# Tuning an antibody Fv against an Asp23/Gls24 family protein

The target is an Asp23/Gls24 family envelope stress response protein from Actinomycetes, possibly just one domain of it. All structures and binding effects here are computed, not measured.

Target sequence: MSSHAGSADTDADLIAARVLAVPGVAGLHGGEFGEVATYLPGRRVLGVRLTDPGCAVHIVVAYPNNVVDVADAVHRAVAPLIAGPVTVTVEDVADSTAAAPADTLEGTSR

Starting Fv: VH: QVQLQQSGPELVKPGASVKISCKASGYTFSKYEISWVKQRPGEGPEWIGRIKLFNGKVSSTGKFKDKATLTADKSSNTAYIHLSSLTSEDSAVYFCARRKKLFRLKYWGQGTTLTVSS VL: DIQMTQSPASLSASVGEAVTITCRLSENDEELVAWYQQKQGKSPQLLVYRASNLEEGVPSRFSGSGSGTQFSLKINSLQPEDFGTYYCQHLLGENHTFGGGTKLEIK

This is the structural model for those sequences.
Amino acid sequence: MSSHAGSADTDADLIAARVLAVPGVAGLHGGEFGEVATYLPGRRVLGVRLTDPGCAVHIVVAYPNNVVDVADAVHRAVAPLIAGPVTVTVEDVADSTAAAPADTLEGTSR
Amino acid sequence: QVQLQQSGPELVKPGASVKISCKASGYTFSKYEISWVKQRPGEGPEWIGRIKLFNGKVSSTGKFKDKATLTADKSSNTAYIHLSSLTSEDSAVYFCARRKKLFRLKYWGQGTTLTVSS
Amino acid sequence: DIQMTQSPASLSASVGEAVTITCRLSENDEELVAWYQQKQGKSPQLLVYRASNLEEGVPSRFSGSGSGTQFSLKINSLQPEDFGTYYCQHLLGENHTFGGGTKLEIK
Repeated sequence: MSSHAGSADTDADLIAARVLAVPGVAGLHGGEFGEVATYLPGRRVLGVRLTDPGCAVHIVVAYPNNVVDVADAVHRAVAPLIAGPVTVTVEDVADSTAAAPADTLEGTSR
Repeated sequence: QVQLQQSGPELVKPGASVKISCKASGYTFSKYEISWVKQRPGEGPEWIGRIKLFNGKVSSTGKFKDKATLTADKSSNTAYIHLSSLTSEDSAVYFCARRKKLFRLKYWGQGTTLTVSS
Repeated sequence: DIQMTQSPASLSASVGEAVTITCRLSENDEELVAWYQQKQGKSPQLLVYRASNLEEGVPSRFSGSGSGTQFSLKINSLQPEDFGTYYCQHLLGENHTFGGGTKLEIK
């Protein structure tokens, strides 16, 4: 077992980590029906849907950041990694005191 | 299966120009990008730039901005690199390449040898 | 700019030996390192991506490791087909930067 096995095991994990590192991103969001995700054995990467060759990324922006500016920054962070088109959708704006729901979501909309 | 077929070897004089082609097959050309790589004898590969087929945008390193022009013809699934004002420093093998998914260059053309005679 | 230093520049080894090739970056950059093998007169072939992930179809005697500024490619039990030149590569923005190479020759 590699000592690095848990930090960025898949392409979707790498993209998610890159998105969450962008200033102003409060979290990833699975879309209205949870349809934006990459499904893996025993888990999913919420808010990242890989298409061949592109990718869709859905985010929550932290108040009071400008949603257009944050979305553009996310696009700039992801586009170099992806061979095809990258789309970024802002699903919500969260209060700076609100917790990002990305890792605890289960059974969200279908 | 993904294949990149390049045009044949070129022997040219200093000061001339040349256009190298890269014909793609086995995938949807218009959805991807094509990168170009230069490799002089005994040296490592040197990335020149890429053209994104889905929006036509070109990016290249500053070293090659005035040397290389990247174009494509989506109707023939062919990418091109045009090299101008050739000198002996331009003698190299030129590869086209395509990424698999993330950054890594998985699919490579067979290379085109360019010789600029002195 | 991130400088890449690949070592050794050349290496002689026998079939059945193990070798390690090192690539050092001048600064830490998210482990977006790949390794390629190139045979004389052929195009580079991808072996490892994201530092430690084996590309499909690559024999398990190849392994990549590293983080931060130092990355390694290890080849266990060398086979005759493993001799050639090896390159590390990283992605900076949209630019792919390659190391200077390590030529692996039969002893």

Numbering runs sequentially along each chain. Heavy-chain CDR-H3 lies along target residues P80 to A83, with R99, K101 and F103 hydrogen-bonding to their backbone. Heavy-chain K31 and Y32 rest on P53, and F54 covers G84 and P85. The light chain meets the target's D9 to R18 stretch, pairing R50 with D11 and E30 with R18.

Each mutant is compared with the parent, the best design so far.

## 1. Light-chain Y49R + R50K + S52D

Framework Y49 and CDR-L2 S52 make no steady contact, while R50 touches target D9, T10, D11 and L14. Together the changes seem to hurt predicted binding. The mutant has no reliable pose, so contacts cannot identify the cause.

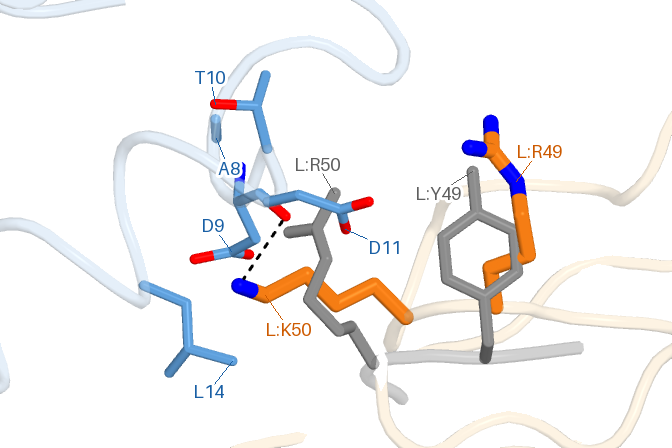
Light-chain R50K and Y49R near target A8 to D11 and L14, with old side chains gray, new ones orange and target residues blue. Each close-up shows one of several predicted models, with close polar atoms joined by dashes; the discussion ignores those that don't recur across predictions.

## 2. Light-chain V33T + H96Y

Neither V33 in CDR-L1 nor H96 in CDR-L3 steadily touches the target. Predicted affinity turns out about unchanged. The new residues stay out of contact too, and light-chain D29 and E31 take over target R18 and L14 from E30 and L32, perhaps an even trade.

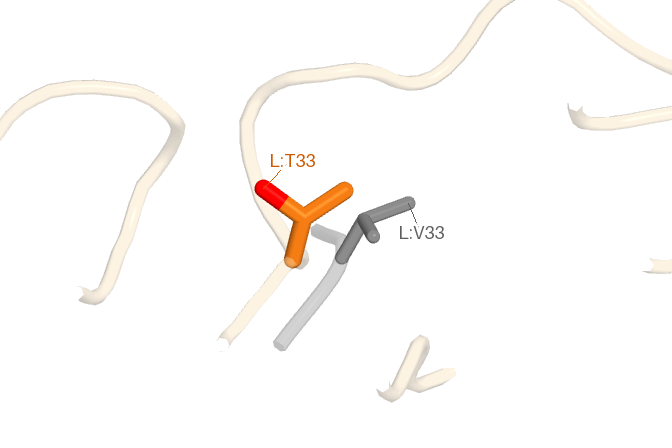
Light-chain V33T, with no target residue close enough to draw.

## 3. Heavy-chain F103Y + light-chain V33T + N53R

F103 bonds backbone to backbone with target L81, V33 makes no contact, and N53 in CDR-L2 grazes D9. These changes boost predicted binding, and the mutant becomes the parent.

Y103 keeps the backbone bond, and R53 packs on D9 and hydrogen-bonds to its backbone, although light-chain R50 loses its D11 salt bridge. A long, positive side chain plausibly suits this acidic loop, but no single change can claim the gain.

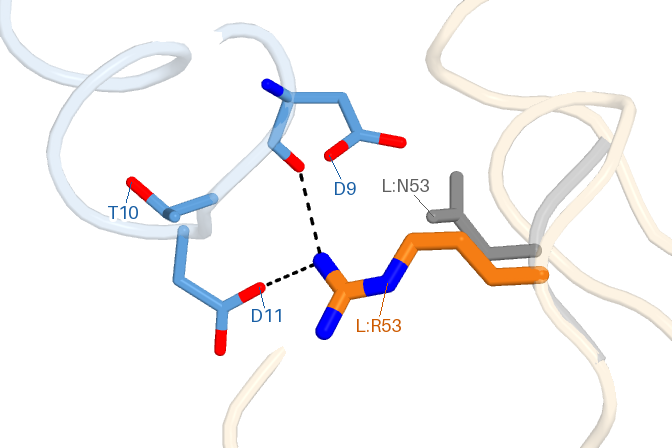
Light-chain N53R beside target D9, T10 and D11.

## 4. Heavy-chain E33S + L102I + light-chain L32W

E33 in CDR-H1 brushes target A83, L102 packs against D11 and L14, and L32 against L14, R18 and L81. The combination is expected to weaken binding sharply, and no dependable pose emerges. A branched isoleucine or bulky tryptophan may fit poorly around L14, though neither is tested alone.

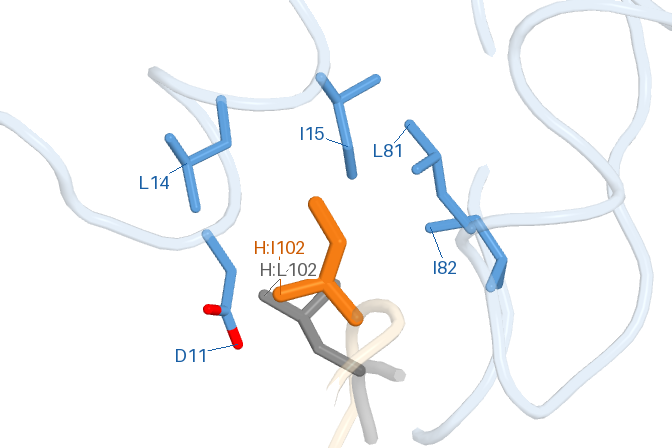
Heavy-chain L102I among target D11, L14, I15, L81 and I82.

## 5. Heavy-chain K52P

K52 in CDR-H2 only just reaches target A79. Proline here appears favorable to predicted binding and is carried forward.

P52 makes no steady contact, but heavy-chain E33 gains a hydrogen bond to the G84 backbone, R99 one to the A79 backbone, and K101 a salt bridge with D11. The benefit is probably indirect, from a stiffer loop or the removal of the lysine.

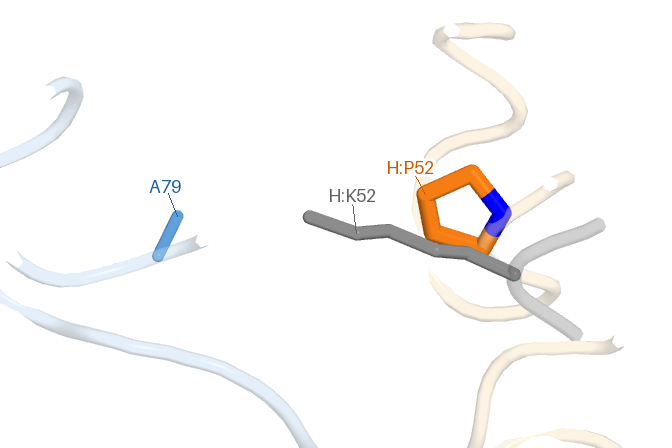
Heavy-chain K52P near target A79.

## 6. Heavy-chain Y32E + F54L

Y32 lies on target P53 and A83, and F54 on G84 and P85. This mutant is likely a far poorer binder than the parent, and its placement is uncertain. Aromatic rings stack well on proline and glycine, so losing both may explain it; E32 also puts negative charge near target D52.

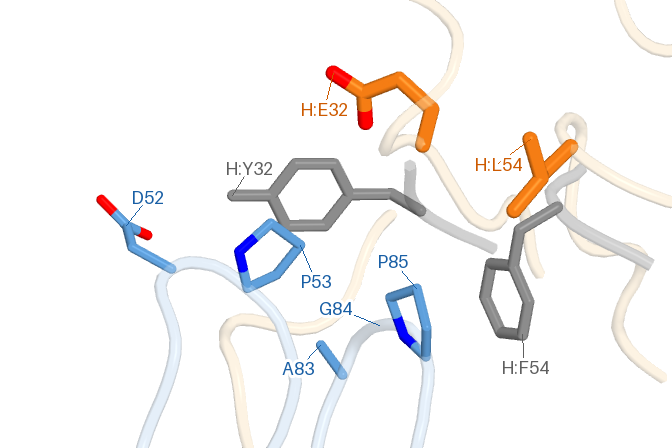
Heavy-chain Y32E and F54L, laid onto the parent's pose, beside target D52, P53 and A83 to P85.

## 7. Heavy-chain F54W

This time the ring over target G84 and P85 changes alone. It seems not to matter for predicted binding. W54 covers the same residues, suggesting room for a larger ring, though the bonds gained with K52P disappear. The parent keeps F54.

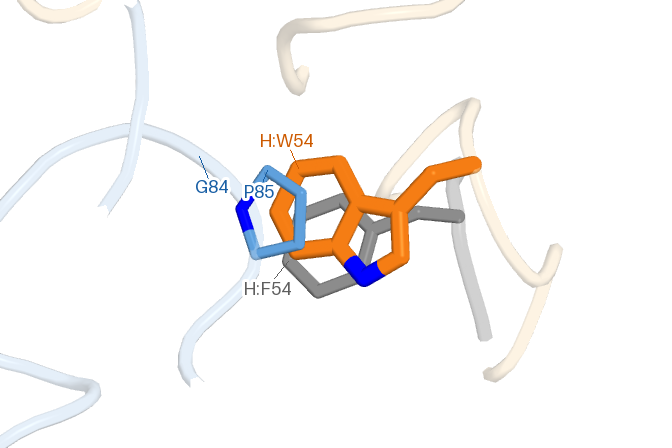
Heavy-chain F54W over target G84 and P85.

## 8. Heavy-chain F54W + K101R + light-chain R53Y

F54 covers target G84 and P85. In this parent, K101 and R53 both form salt bridges with D11, and they bond to the backbone of A83 and D9, respectively. Predicted affinity comes out lower.

R101 keeps the lysine's bonds and reaches L50, T51 and I82, but Y53 merely rests on T10. Since F54W alone is neutral, losing R53's charge and hydrogen bond is a reasonable suspect, though K101R may contribute.

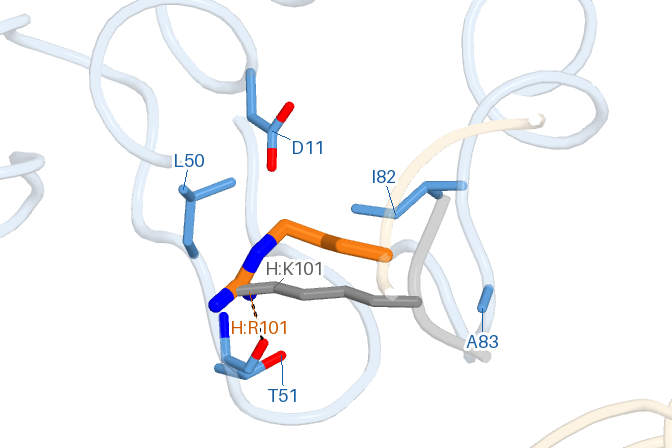
Heavy-chain K101R among target D11, L50, T51, I82 and A83.

## 9. Light-chain L91D

L91 in CDR-L3 packs against target P80 and L81. The change reduces predicted binding. D91 hardly reaches P80, and light-chain E94 loses its contact there too. A short, charged side chain is probably a poor partner for this nonpolar helical surface.

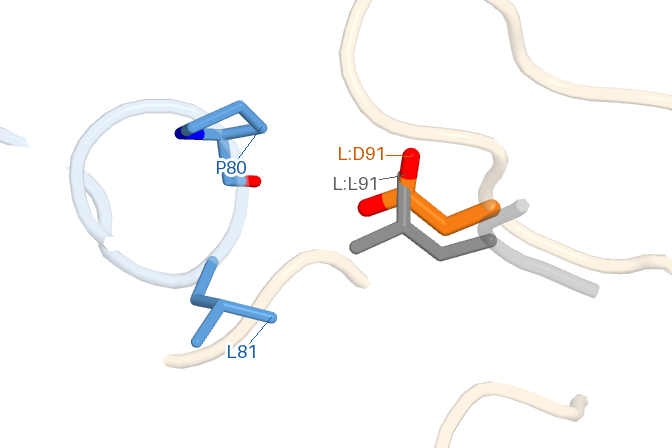
Light-chain L91D beside target P80 and L81.

## 10. Heavy-chain E33D + light-chain E94D

E33 touches target A83 and hydrogen-bonds to the G84 backbone, while E94 leans on P80. The pair is expected to improve binding, and both changes join the parent.

The shorter aspartates only skim G84 and P80, so contacts do not explain the gain. Drawing charge back from a nonpolar surface may help.

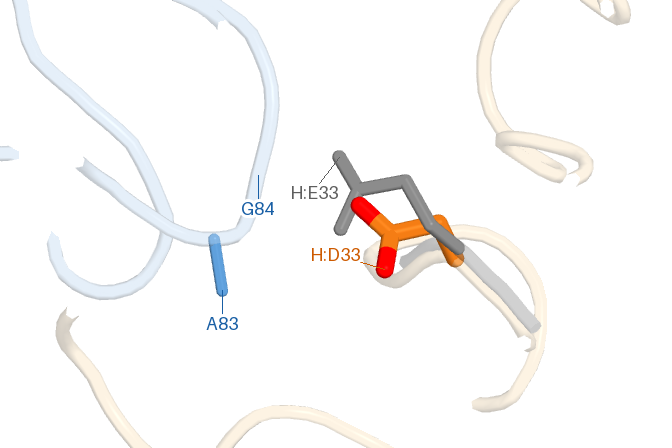
Heavy-chain E33D near target A83 and G84.

## 11. Heavy-chain F54W + R99A + light-chain G93D

F54 sits on target G84 and P85, and G93 grazes P80. R99 hydrogen-bonds to the backbone of A79, P80 and I82 and packs on A83. The set appears strongly unfavorable to predicted binding.

W54 and D93 touch what their predecessors did, but A99 loses the hydrogen bonds, and light-chain R53 loses its D11 salt bridge. R99A is the likeliest cause, since arginine is well suited to capping the free carbonyls at a helix end.

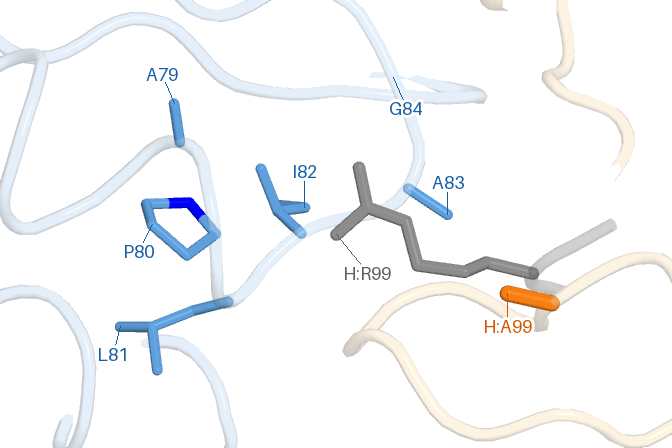
Heavy-chain R99A beside target A79 to G84.

## 12. Light-chain E30T

E30 in CDR-L1 paired with target R18 at the start but has no steady contact in this parent. The mutant is likely on par with the parent as a binder. T30 makes no contact either, suggesting the original salt bridge is dispensable.

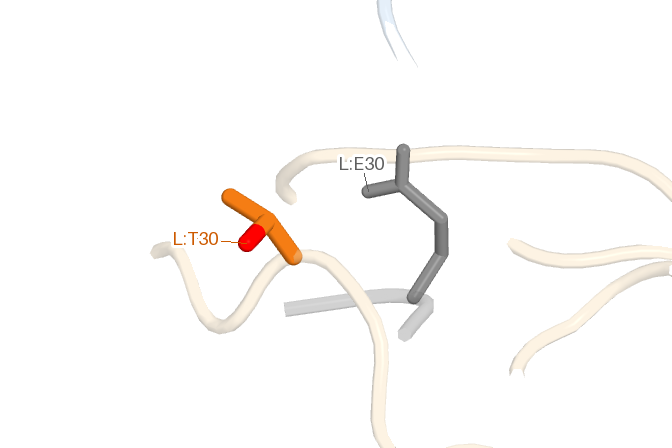
Light-chain E30T, with no target residue within drawing range.

## 13. Heavy-chain F54H + L102Y

F54 packs on target G84 and P85, and L102 on D11 and L14. These changes seem to hurt predicted binding.

H54 keeps only P85. Y102 hydrogen-bonds to D11 and touches I82 but leaves L14, and light-chain R50 loses a bond to the T10 backbone. Either the smaller, polar ring at 54 or the extra bulk at 102 could be responsible.

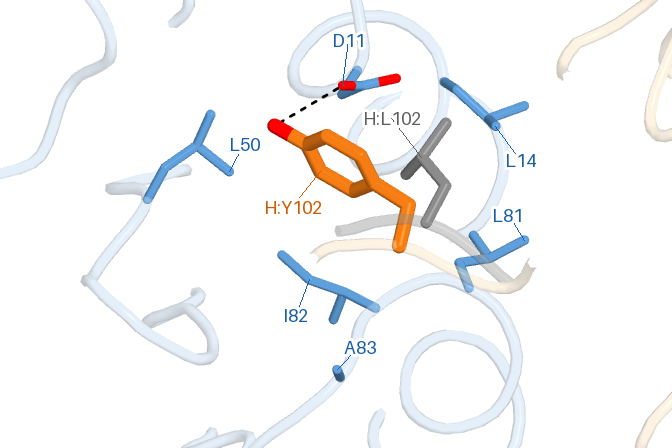
Heavy-chain L102Y among target D11, L14, L50 and L81 to A83.

## 14. Heavy-chain R99I

R99, which bonds to the backbone of target A79, P80 and I82, now changes alone. Predicted affinity turns out much lower.

I99 still packs on A83 but cannot donate side-chain hydrogen bonds, and light-chain R53 again loses its D11 salt bridge. Taken with R99A, this suggests that nonpolar packing cannot replace the arginine's hold on the backbone.

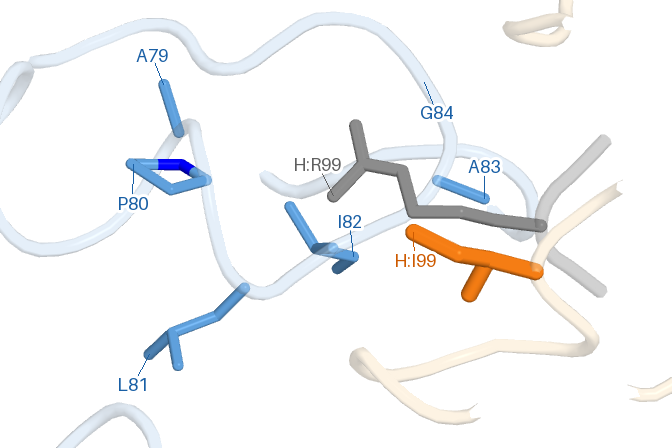
Heavy-chain R99I beside target A79 to G84.

## 15. Heavy-chain R104E + light-chain H96Y

Neither R104 in CDR-H3 nor H96 has a steady target contact. The changes raise predicted binding, making this the new parent.

Both new residues stay off the target, but heavy-chain L102 gains a backbone-to-backbone bond with A83, so CDR-H3 may sit better. H96Y was neutral alongside V33T, which hints at R104E without isolating it.

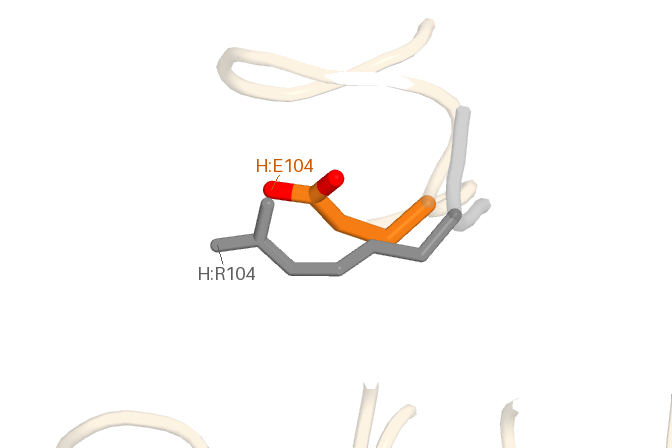
Heavy-chain R104E, with no target residue near enough to show.

## 16. Heavy-chain Y32V + light-chain R50S

Y32 covers target P53 and A83, while R50 bonds to the backbone of A8 and T10 and packs on L14. The pair is expected to weaken binding greatly.

V32 retains only P53, S50 loses steady contact altogether, and light-chain R53 loses its bond to D9. Both replacements look too short, though their shares cannot be separated.

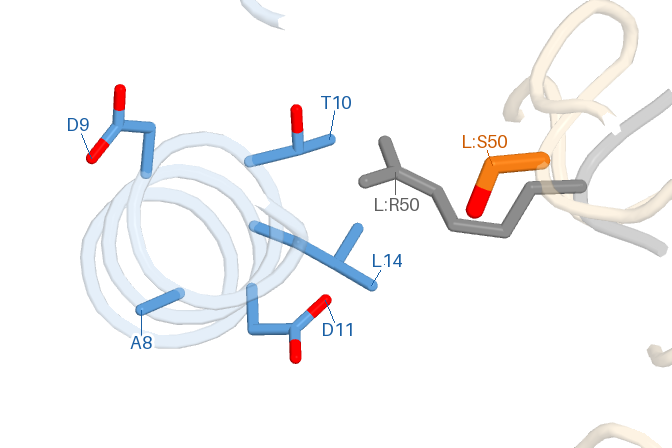
Light-chain R50S near target A8 to D11 and L14.

## 17. Light-chain L32D + R50K

L32 packs on target L14 and L81, and R50 holds A8, T10 and L14. Together the changes appear inconsequential for predicted binding, so the parent stays.

D32 trades its packing for a salt bridge with R18. K50 keeps L14 but loses the backbone bonds and sits near the like-charged R18. Gains and losses may cancel, and the first mutant's failure need not have come from R50K.

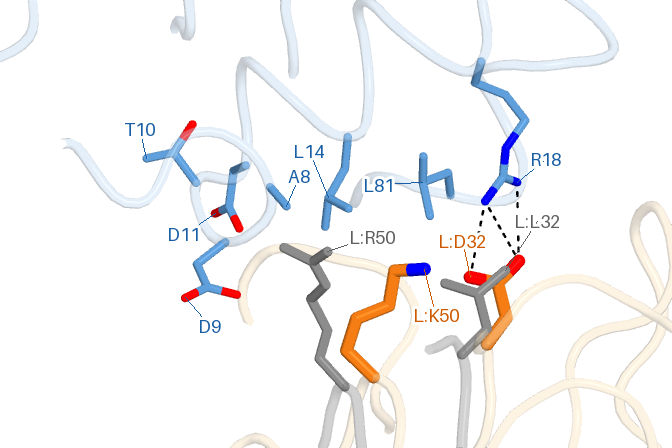
Light-chain R50K and L32D near target A8 to D11, L14, R18 and L81.

## The final design

Mutant 15 is the best overall, with a confidently modelled interface and far better predicted binding than the start. It carries heavy-chain E33D + K52P + F103Y + R104E and light-chain V33T + N53R + E94D + H96Y.

Final Fv: VH: QVQLQQSGPELVKPGASVKISCKASGYTFSKYDISWVKQRPGEGPEWIGRIPLFNGKVSSTGKFKDKATLTADKSSNTAYIHLSSLTSEDSAVYFCARRKKLYELKYWGQGTTLTVSS VL: DIQMTQSPASLSASVGEAVTITCRLSENDEELTAWYQQKQGKSPQLLVYRASRLEEGVPSRFSGSGSGTQFSLKINSLQPEDFGTYYCQHLLGDNYTFGGGTKLEIK

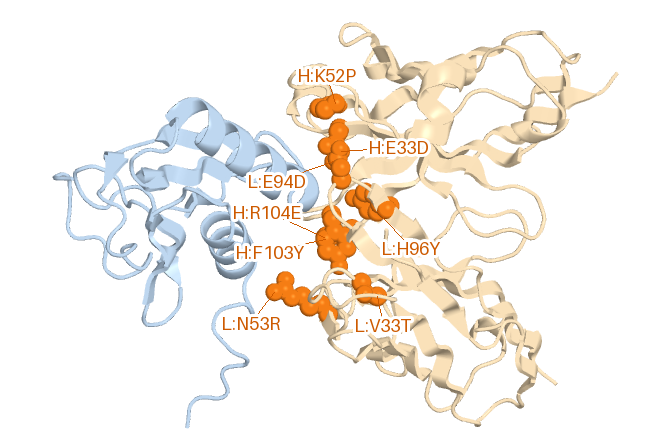
The final complex, with the target pale blue, the binder pale orange and side chains that differ from the start as orange spheres.

## What this target wants

Above all, the predictions favor hydrogen bonds to the target's A79 to A83 backbone, from arginine at heavy-chain 99 and the main chain of heavy-chain 101 to 103. They also favor positive side chains at heavy-chain 101 and light-chain 53 facing D11, and a long one at light-chain 50 reaching L14.

Around these, the modelled interface prefers tyrosine at heavy-chain 32 over P53, phenylalanine or tryptophan at heavy-chain 54 over G84 and P85, and leucine at heavy-chain 102 and light-chain 91. Only the evidence for 91 and for tryptophan at 54 comes from single changes. Residues with little or no contact, such as proline at heavy-chain 52, can help indirectly, while a salt bridge to R18 looks optional.

The predictions argue against replacing heavy-chain R99 with a nonpolar residue, putting aspartate at light-chain 91 and, less certainly, shrinking the aromatic rings or shortening light-chain 50.